The target is an AMP-binding enzyme from Actinomycetes.

Target sequence: MSGIVLEVAAAVAMPDPVLGERTCLYVTVKAGFAVGLDDVVRVMNRAGIARFKLPEKLVLLDTMPTTKVGKIDKKALREDIRNRL

Starting binder sequence: MPDDEDRVMSPEQFEELADAVARVLGGLYPGADEEIERRGRGAPRTLRGLRDVAVAVVKEAAPPDADEDEDLIDIEVAIIFGLAALGIDLSPQ

Computed backbone of the complex, before any changes:
Amino acid sequence: MSGIVLEVAAAVAMPDPVLGERTCLYVTVKAGFAVGLDDVVRVMNRAGIARFKLPEKLVLLDTMPTTKVGKIDKKALREDIRNRL
Amino acid sequence: MPDDEDRVMSPEQFEELADAVARVLGGLYPGADEEIERRGRGAPRTLRGLRDVAVAVVKEAAPPDADEDEDLIDIEVAIIFGLAALGIDLSPQ
């Protein structure tokens, strides 16, 4: 029924030579669940998020990188996105 | 159709949603969990009310080099997490 069961999520911007900037959403999900970019975008559209701000890429991780204090490490995610073409 | 944003939740639903959103955003923004819980007690018990609190708290907690578009997406995803945890269907049509 419900296919959107995210445990942790973080949005990061990625540079794009043509578009200027694109948004990538990194997520983890509960075991046995799945999520697609279309599911997330559909919900965000209904919440009134402007189309050009919607995430254009979804990356599913087993675990989210964290800092020593336990916060999600967006710097690590921004480095990771540079390694994904 | 767009009136879901202003539908008033029970105190129990709202508290559970606010707690879920605070937990997610507290993992991203230092101190956001405490501030969302504190300010949420005085907010309208609606999605709009909670979102307004989350936006204000995140704006205050975000580092100086934060991307506003990233912050808004983080907030919206936190709300999606909370609604899913409560079993609220996000696909009315």

Nothing here is measured in the laboratory; all structures and binding outcomes are computational predictions.

We begin with V77R, in the binder's fourth helix, where valine rests against the target's Leu25. Predicted binding is far weaker, and we keep the starting design. The model cannot place this candidate with confidence; presumably a long, charged side chain does not fit this hydrophobic spot.

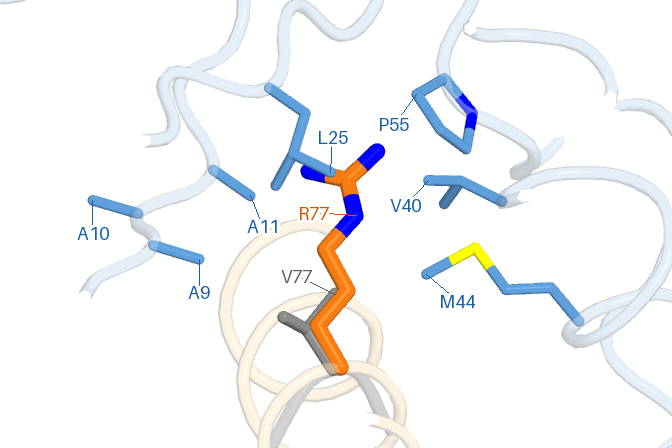
V77R overlaid on the earlier pose near target Leu25 and Met44, with the old side chain gray, the new one orange and target residues blue. Dashes in these pictures mark polar contacts in a single prediction; the description keeps to bonds found in a majority of the models.

The next candidate combines V24M, D69R and A84H. Val24 and Ala84 have no steady partners, while Asp69 forms a salt bridge with target Lys53. By the model, it is far more likely to bind, and becomes the best design so far. Arg69 pairs with target Glu21 and hydrogen-bonds to target Thr23. His84 meets target Ile4 and Val43, bonding to the former's backbone, and Met24 only grazes the target. The new polar contacts may explain the gain, but we cannot credit any single replacement.

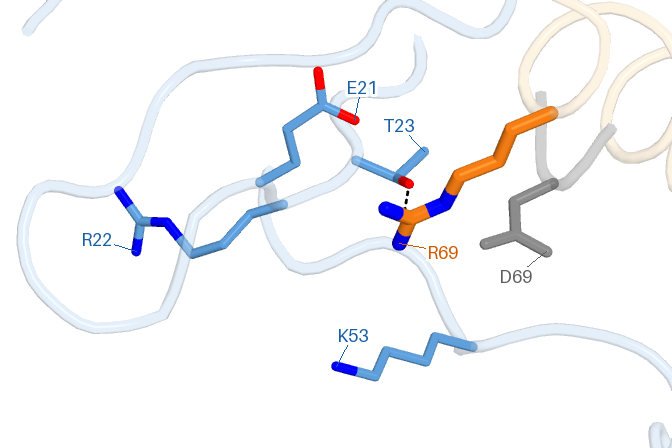
D69R beside target Glu21, Thr23 and Lys53.

Now take G27N, R69N and E70A together. Gly27 shares a backbone hydrogen bond with target Ile72, and Arg69 has the partners we just saw. Glu70 lies along target Ala11, Val12 and Ala13, bonds to the Ala13 backbone, and pairs with target Lys74 and Arg78. This candidate is inferior by the score. Asn27 keeps the backbone bond, but positions 69 and 70 lose their salt bridges and Ala70 cannot bond to Ala13, which plausibly accounts for the drop.

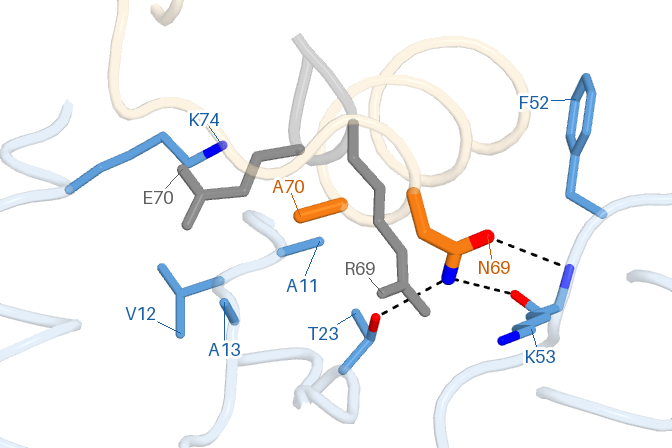
E70A and R69N near target Ala13, Thr23 and Lys74.

R51D reverses a charge in the binder's third helix, at a position with no steady target contact. Predicted binding is about the same, so arginine stays. Asp51 does form a salt bridge with the target's own Arg51, but the attraction may only repay the cost of shedding water.

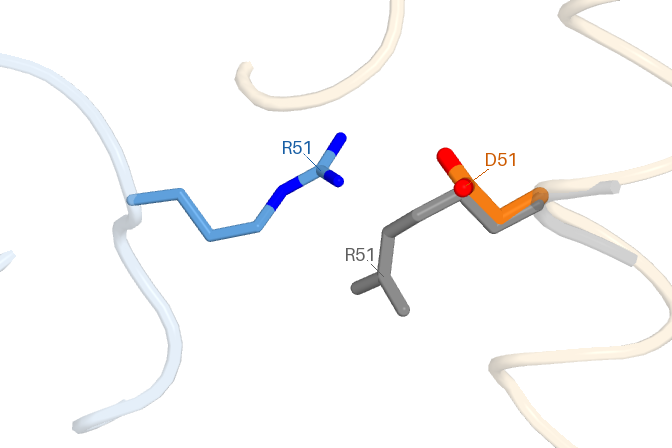
The binder's R51D beside the target's Arg51.

What about G27N alone, where glycine bonds to the backbone of target Ile72? Predicted binding is stronger, and we carry it forward. Asn27 preserves that bond and also nestles against Ile72, a likely source of the gain, even though binder Arg69 loses its salt bridge. So a useful replacement was hidden in the earlier trio.

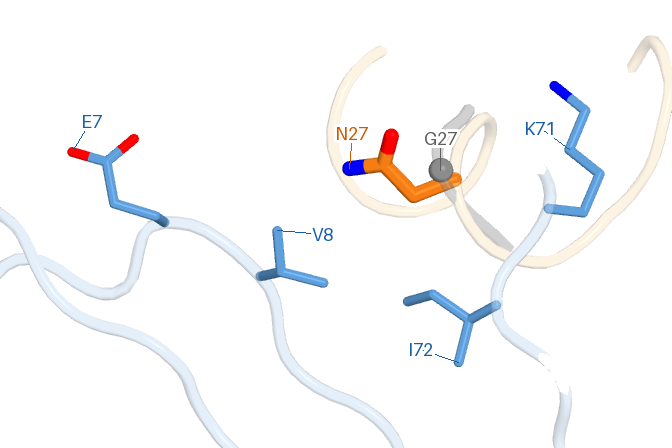
G27N near target Val8, Lys71 and Ile72.

I73Y enlarges a fourth-helix residue that touches target Ala11 and Thr23. The model rates this candidate less likely to bind. Tyrosine additionally reaches target Met44 and Lys53, bonding to the lysine's backbone, but binder Ile80 loses target Val43. Perhaps the ring disturbs how the helix sits.

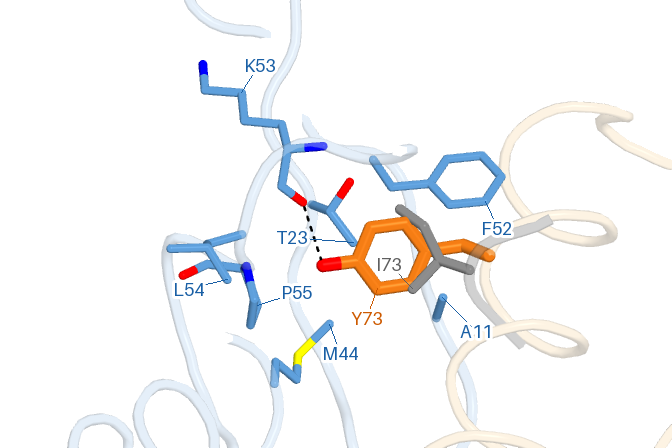
I73Y among target Ala11, Thr23, Met44 and Lys53.

Next, E70D shortens the glutamate that pairs with target Lys74 and Arg78, while H84F replaces the histidine against target Ile4 and Val43. By the score, the result is far inferior. Phe84 keeps both neighbors, whereas Asp70 loses the bridge to Lys74. Shorter reach is a plausible cause, though either replacement could contribute.

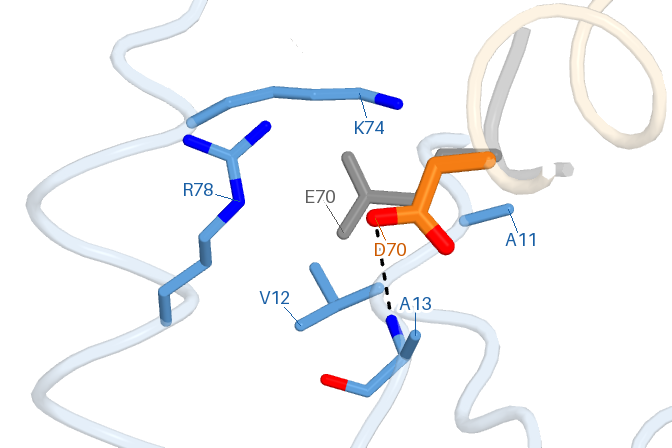
E70D with target Ala13, Lys74 and Arg78.

Another candidate pairs E70D with E76I, which replaces a glutamate lying against target Ile49. Predicted binding is far weaker. Ile76 touches target Ile49 and Lys53, but Asp70 now makes neither salt bridge. Aspartate is common to both setbacks, suggesting that position 70 needs length as well as charge.

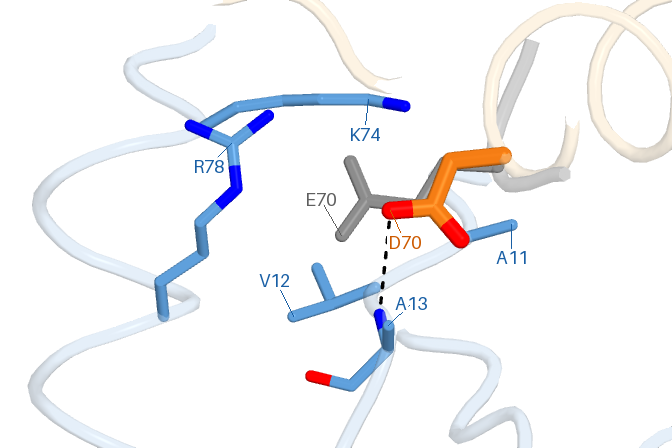
E70D near target Ala11, Val12, Ala13, Lys74 and Arg78.

V77E puts an acid where valine now contacts target Leu25 and Met44. This candidate is far less likely to bind, by the model, and has no reliable bound arrangement. With both charges faring badly here, the likely problem is burying any charge among hydrophobic side chains.

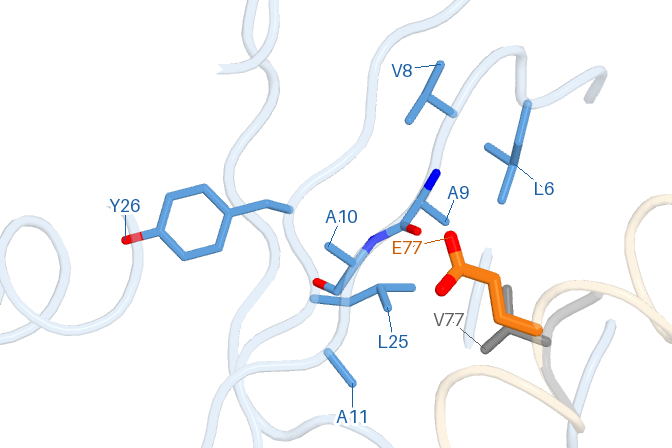
V77E overlaid on the earlier pose near target Leu6, Ala9 and Leu25.

Now consider D3V with I80A. Asp3, in the binder's opening loop, just brushes target Ala47, while Ile80 contacts target Val43, Met44, Ala47 and Ile49. The pair is superior by the score and gives us the best design so far. Val3 settles against target Ala47 and Gly48, Ala80 retains Val43 and Met44, and binder Arg69 gains a salt bridge with target Glu56. Trimming position 80 may make room for a more hydrophobic loop, though neither replacement is tested alone.

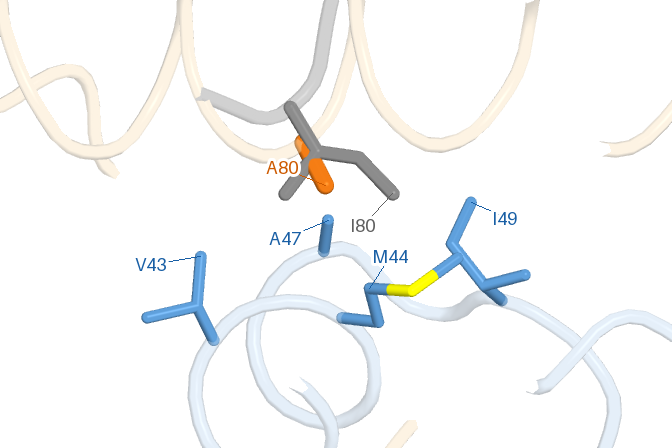
I80A facing target Val43, Met44, Ala47 and Ile49.

V3S, E76Q and A85S come together. Val3 has the contacts just described, Glu76 touches target Ile49 and pairs with target Lys53, and Ala85 has no steady partner. Predicted binding is weaker. Neither serine engages the target, and Gln76 turns to target Phe52, bonding to its backbone. Losing both a hydrophobic contact and a salt bridge probably outweighs that bond.

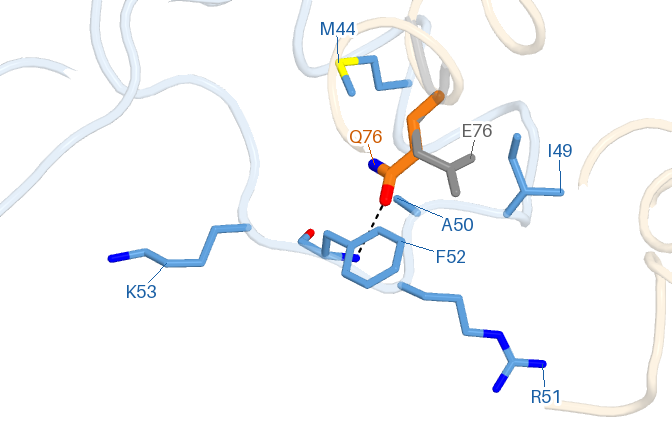
E76Q near target Ile49, Phe52 and Lys53.

In the binder's first helix, we have N27Y and L28F. Asn27 touches target Val8 and Ile72, and Leu28 sits among target Ala10, Ile72 and Lys74. By the model, binding is less likely. The rings keep the same partners, so local contacts do not explain it, though some fourth-helix contacts disappear, including the bridge to target Glu56.

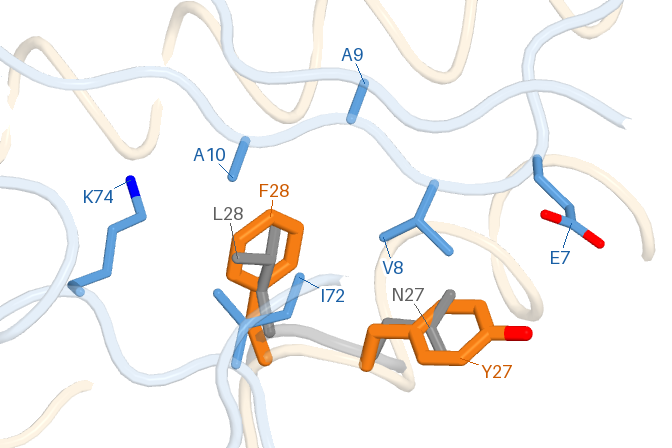
L28F and N27Y beside target Val8, Ala10, Ile72 and Lys74.

The next candidate carries M1S, E5L and R69K. Met1 rests on target Asn45 and Arg46, and Glu5 has no steady contact. Arg69 pairs with target Glu56 and hydrogen-bonds to target Thr23 and the Phe52 backbone. The score is about level, so none is kept. Ser1 and Leu5 only skim the target, while Lys69 bonds to the backbone of target Glu21 and leans on Phe52. Gains and losses may cancel.

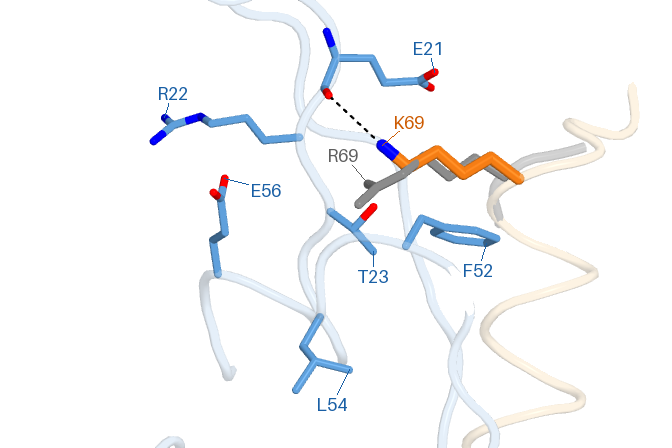
R69K among target Glu21, Thr23, Phe52 and Glu56.

Here are M1S and R69K without E5L, replacing the same methionine and arginine contacts. Predicted binding is essentially unchanged, and neither is adopted. Ser1 has no steady partner and Lys69 makes only glancing contacts, suggesting that the arginine's particular bonds are dispensable.

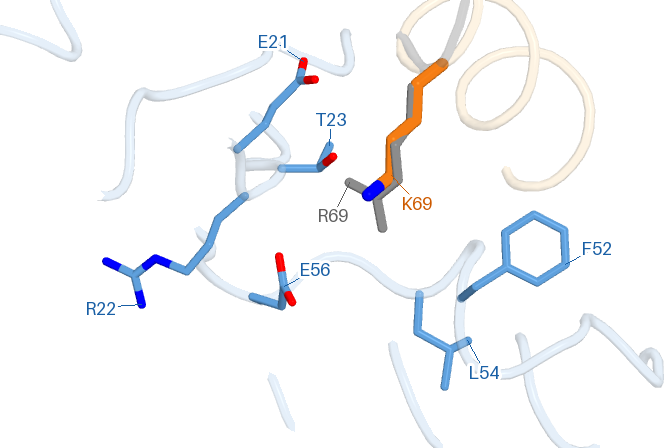
R69K near target Glu21, Arg22, Thr23 and Phe52.

M1S now joins E68P and L72Y. Met1 lies on target Asn45 and Arg46, Glu68 has no lasting contact, and Leu72 touches target Lys53. The model finds this candidate about as likely to bind, and it is set aside. Tyr72 adds a hydrogen bond to Lys53, while Ser1 and Pro68 hold nothing steadily. These positions appear tolerant.

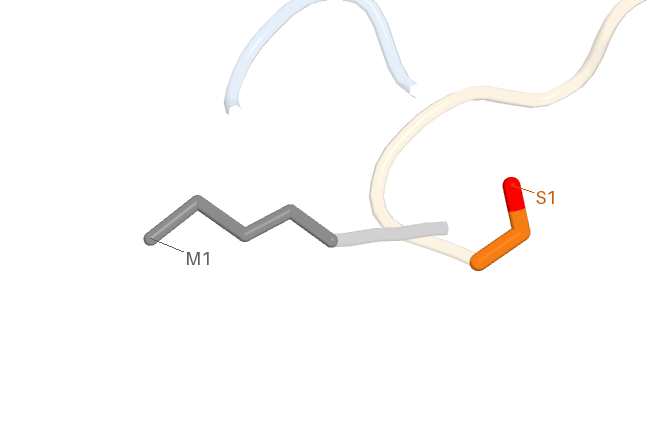
M1S, with the old binder overlaid on the new pose and no target residue close enough to draw.

Then come L28Q and L86I. Leu28 contacts target Ala10, Ile72 and Lys74, whereas Leu86 has no steady partner. Predicted binding is far weaker. Gln28 loses Ala10, its neighbor Asn27 no longer nestles against Ile72, and Ile86 stays unengaged. A polar group on this hydrophobic patch is the likelier cause, although Ile86 could affect the binder's own fold.

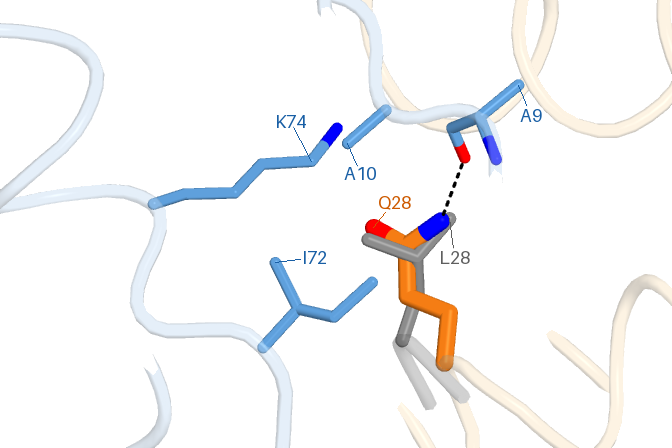
L28Q facing target Ala10, Ile72 and Lys74.

L72M changes the binder's leucine beside target Lys53. The candidate is comparable by the score, so leucine remains. Methionine also reaches target Phe52, but that extra contact apparently adds little.

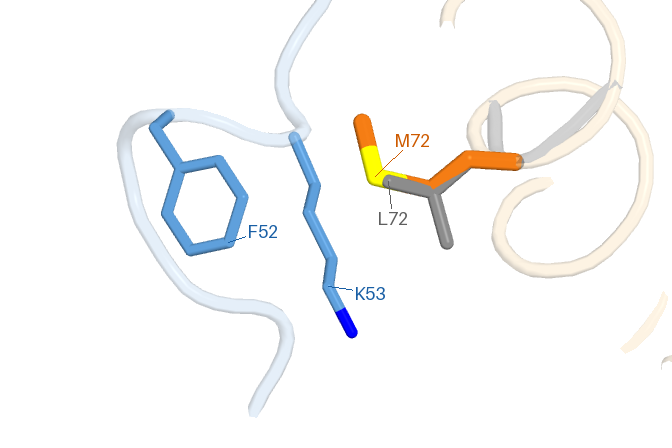
L72M beside target Phe52 and Lys53.

M1G removes the side chain lying on target Asn45 and Arg46, while N27Q lengthens the one touching target Val8 and Ile72. Predicted binding hardly moves, and neither is carried forward. Gly1 makes a backbone hydrogen bond with Asn45, and Gln27 keeps Val8 and the backbone bond but no longer rests against Ile72. These may be offsetting changes.

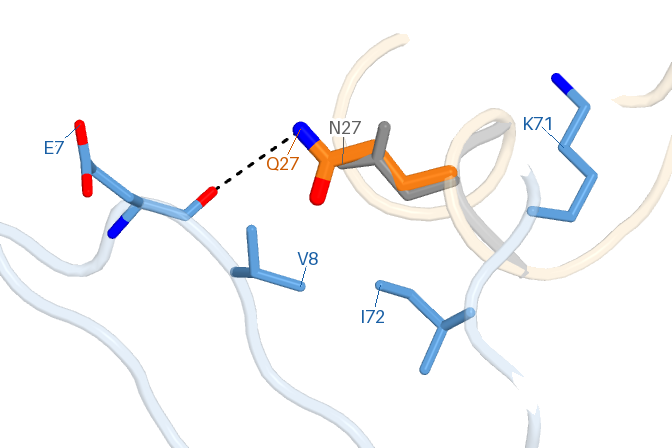
N27Q near target Val8 and Ile72.

Now take N27E, E70M and I73E. Asn27 touches target Val8 and Ile72, Glu70 pairs with target Lys74 and Arg78, and Ile73 contacts target Ala11, Thr23 and Lys53. This candidate is inferior by the score. Met70 still covers the target strand but lacks the salt bridges and backbone bond, while Glu27 and Glu73 each make less contact. Removing a well-paired charge and adding others near nonpolar surface may both hurt.

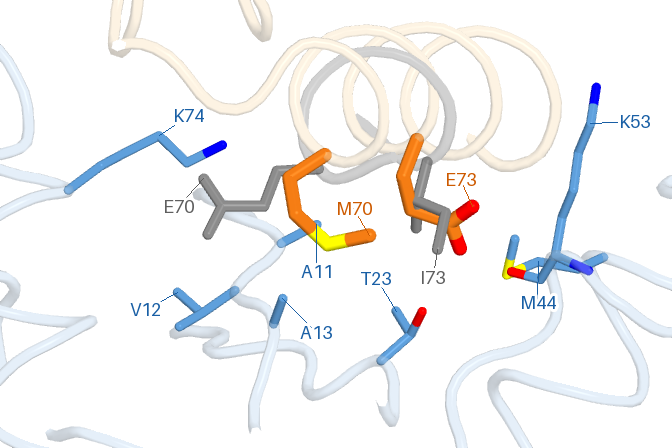
E70M and I73E among target Ala11, Ala13, Thr23, Lys53 and Lys74.

The best design overall carries D3V, V24M, G27N, D69R, I80A and A84H. Its predicted binding is far stronger than the starting design's, and its interface is modelled with confidence.

Final binder sequence: MPVDEDRVMSPEQFEELADAVARMLGNLYPGADEEIERRGRGAPRTLRGLRDVAVAVVKEAAPPDADEREDLIDIEVAIAFGLHALGIDLSPQ

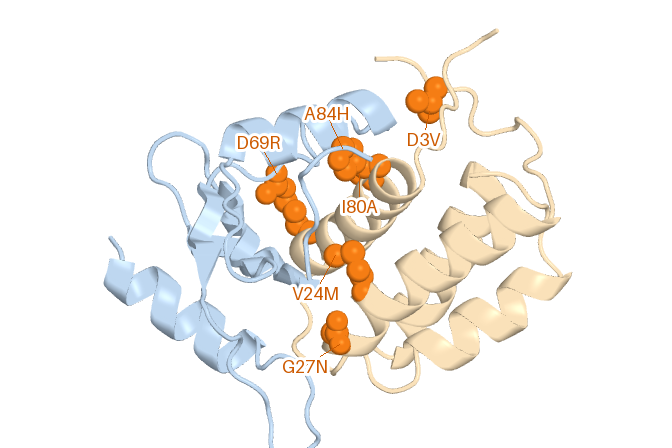
The final complex, with the target pale blue, the binder pale orange and side chains that differ from the start as orange spheres.

So what does this target want? The predictions favor an interface carried by the binder's fourth helix, with support from its first. At binder position 70 they favor glutamate, long enough to reach target Lys74 and Arg78 while bonding to the strand backbone. They favor aliphatic side chains at binder positions 28, 73 and 77, and asparagine over glycine at 27, against target Ile72. Binder Asp74 and Phe81 also sit in the interface, but are never varied.

Other preferences come only in groups: binder Val3 with a small Ala80, and Arg69 with His84 and Met24. Binder Glu76 seems worth keeping opposite target Lys53, while binder positions 1, 51 and 72 tolerate the replacements tried.

Above all, the predictions argue against charge at binder position 77. They also disfavor tyrosine at 73 and, judging from combined replacements, a shorter or uncharged residue at 70, glutamine at 28, and aromatic rings at 27 and 28 together.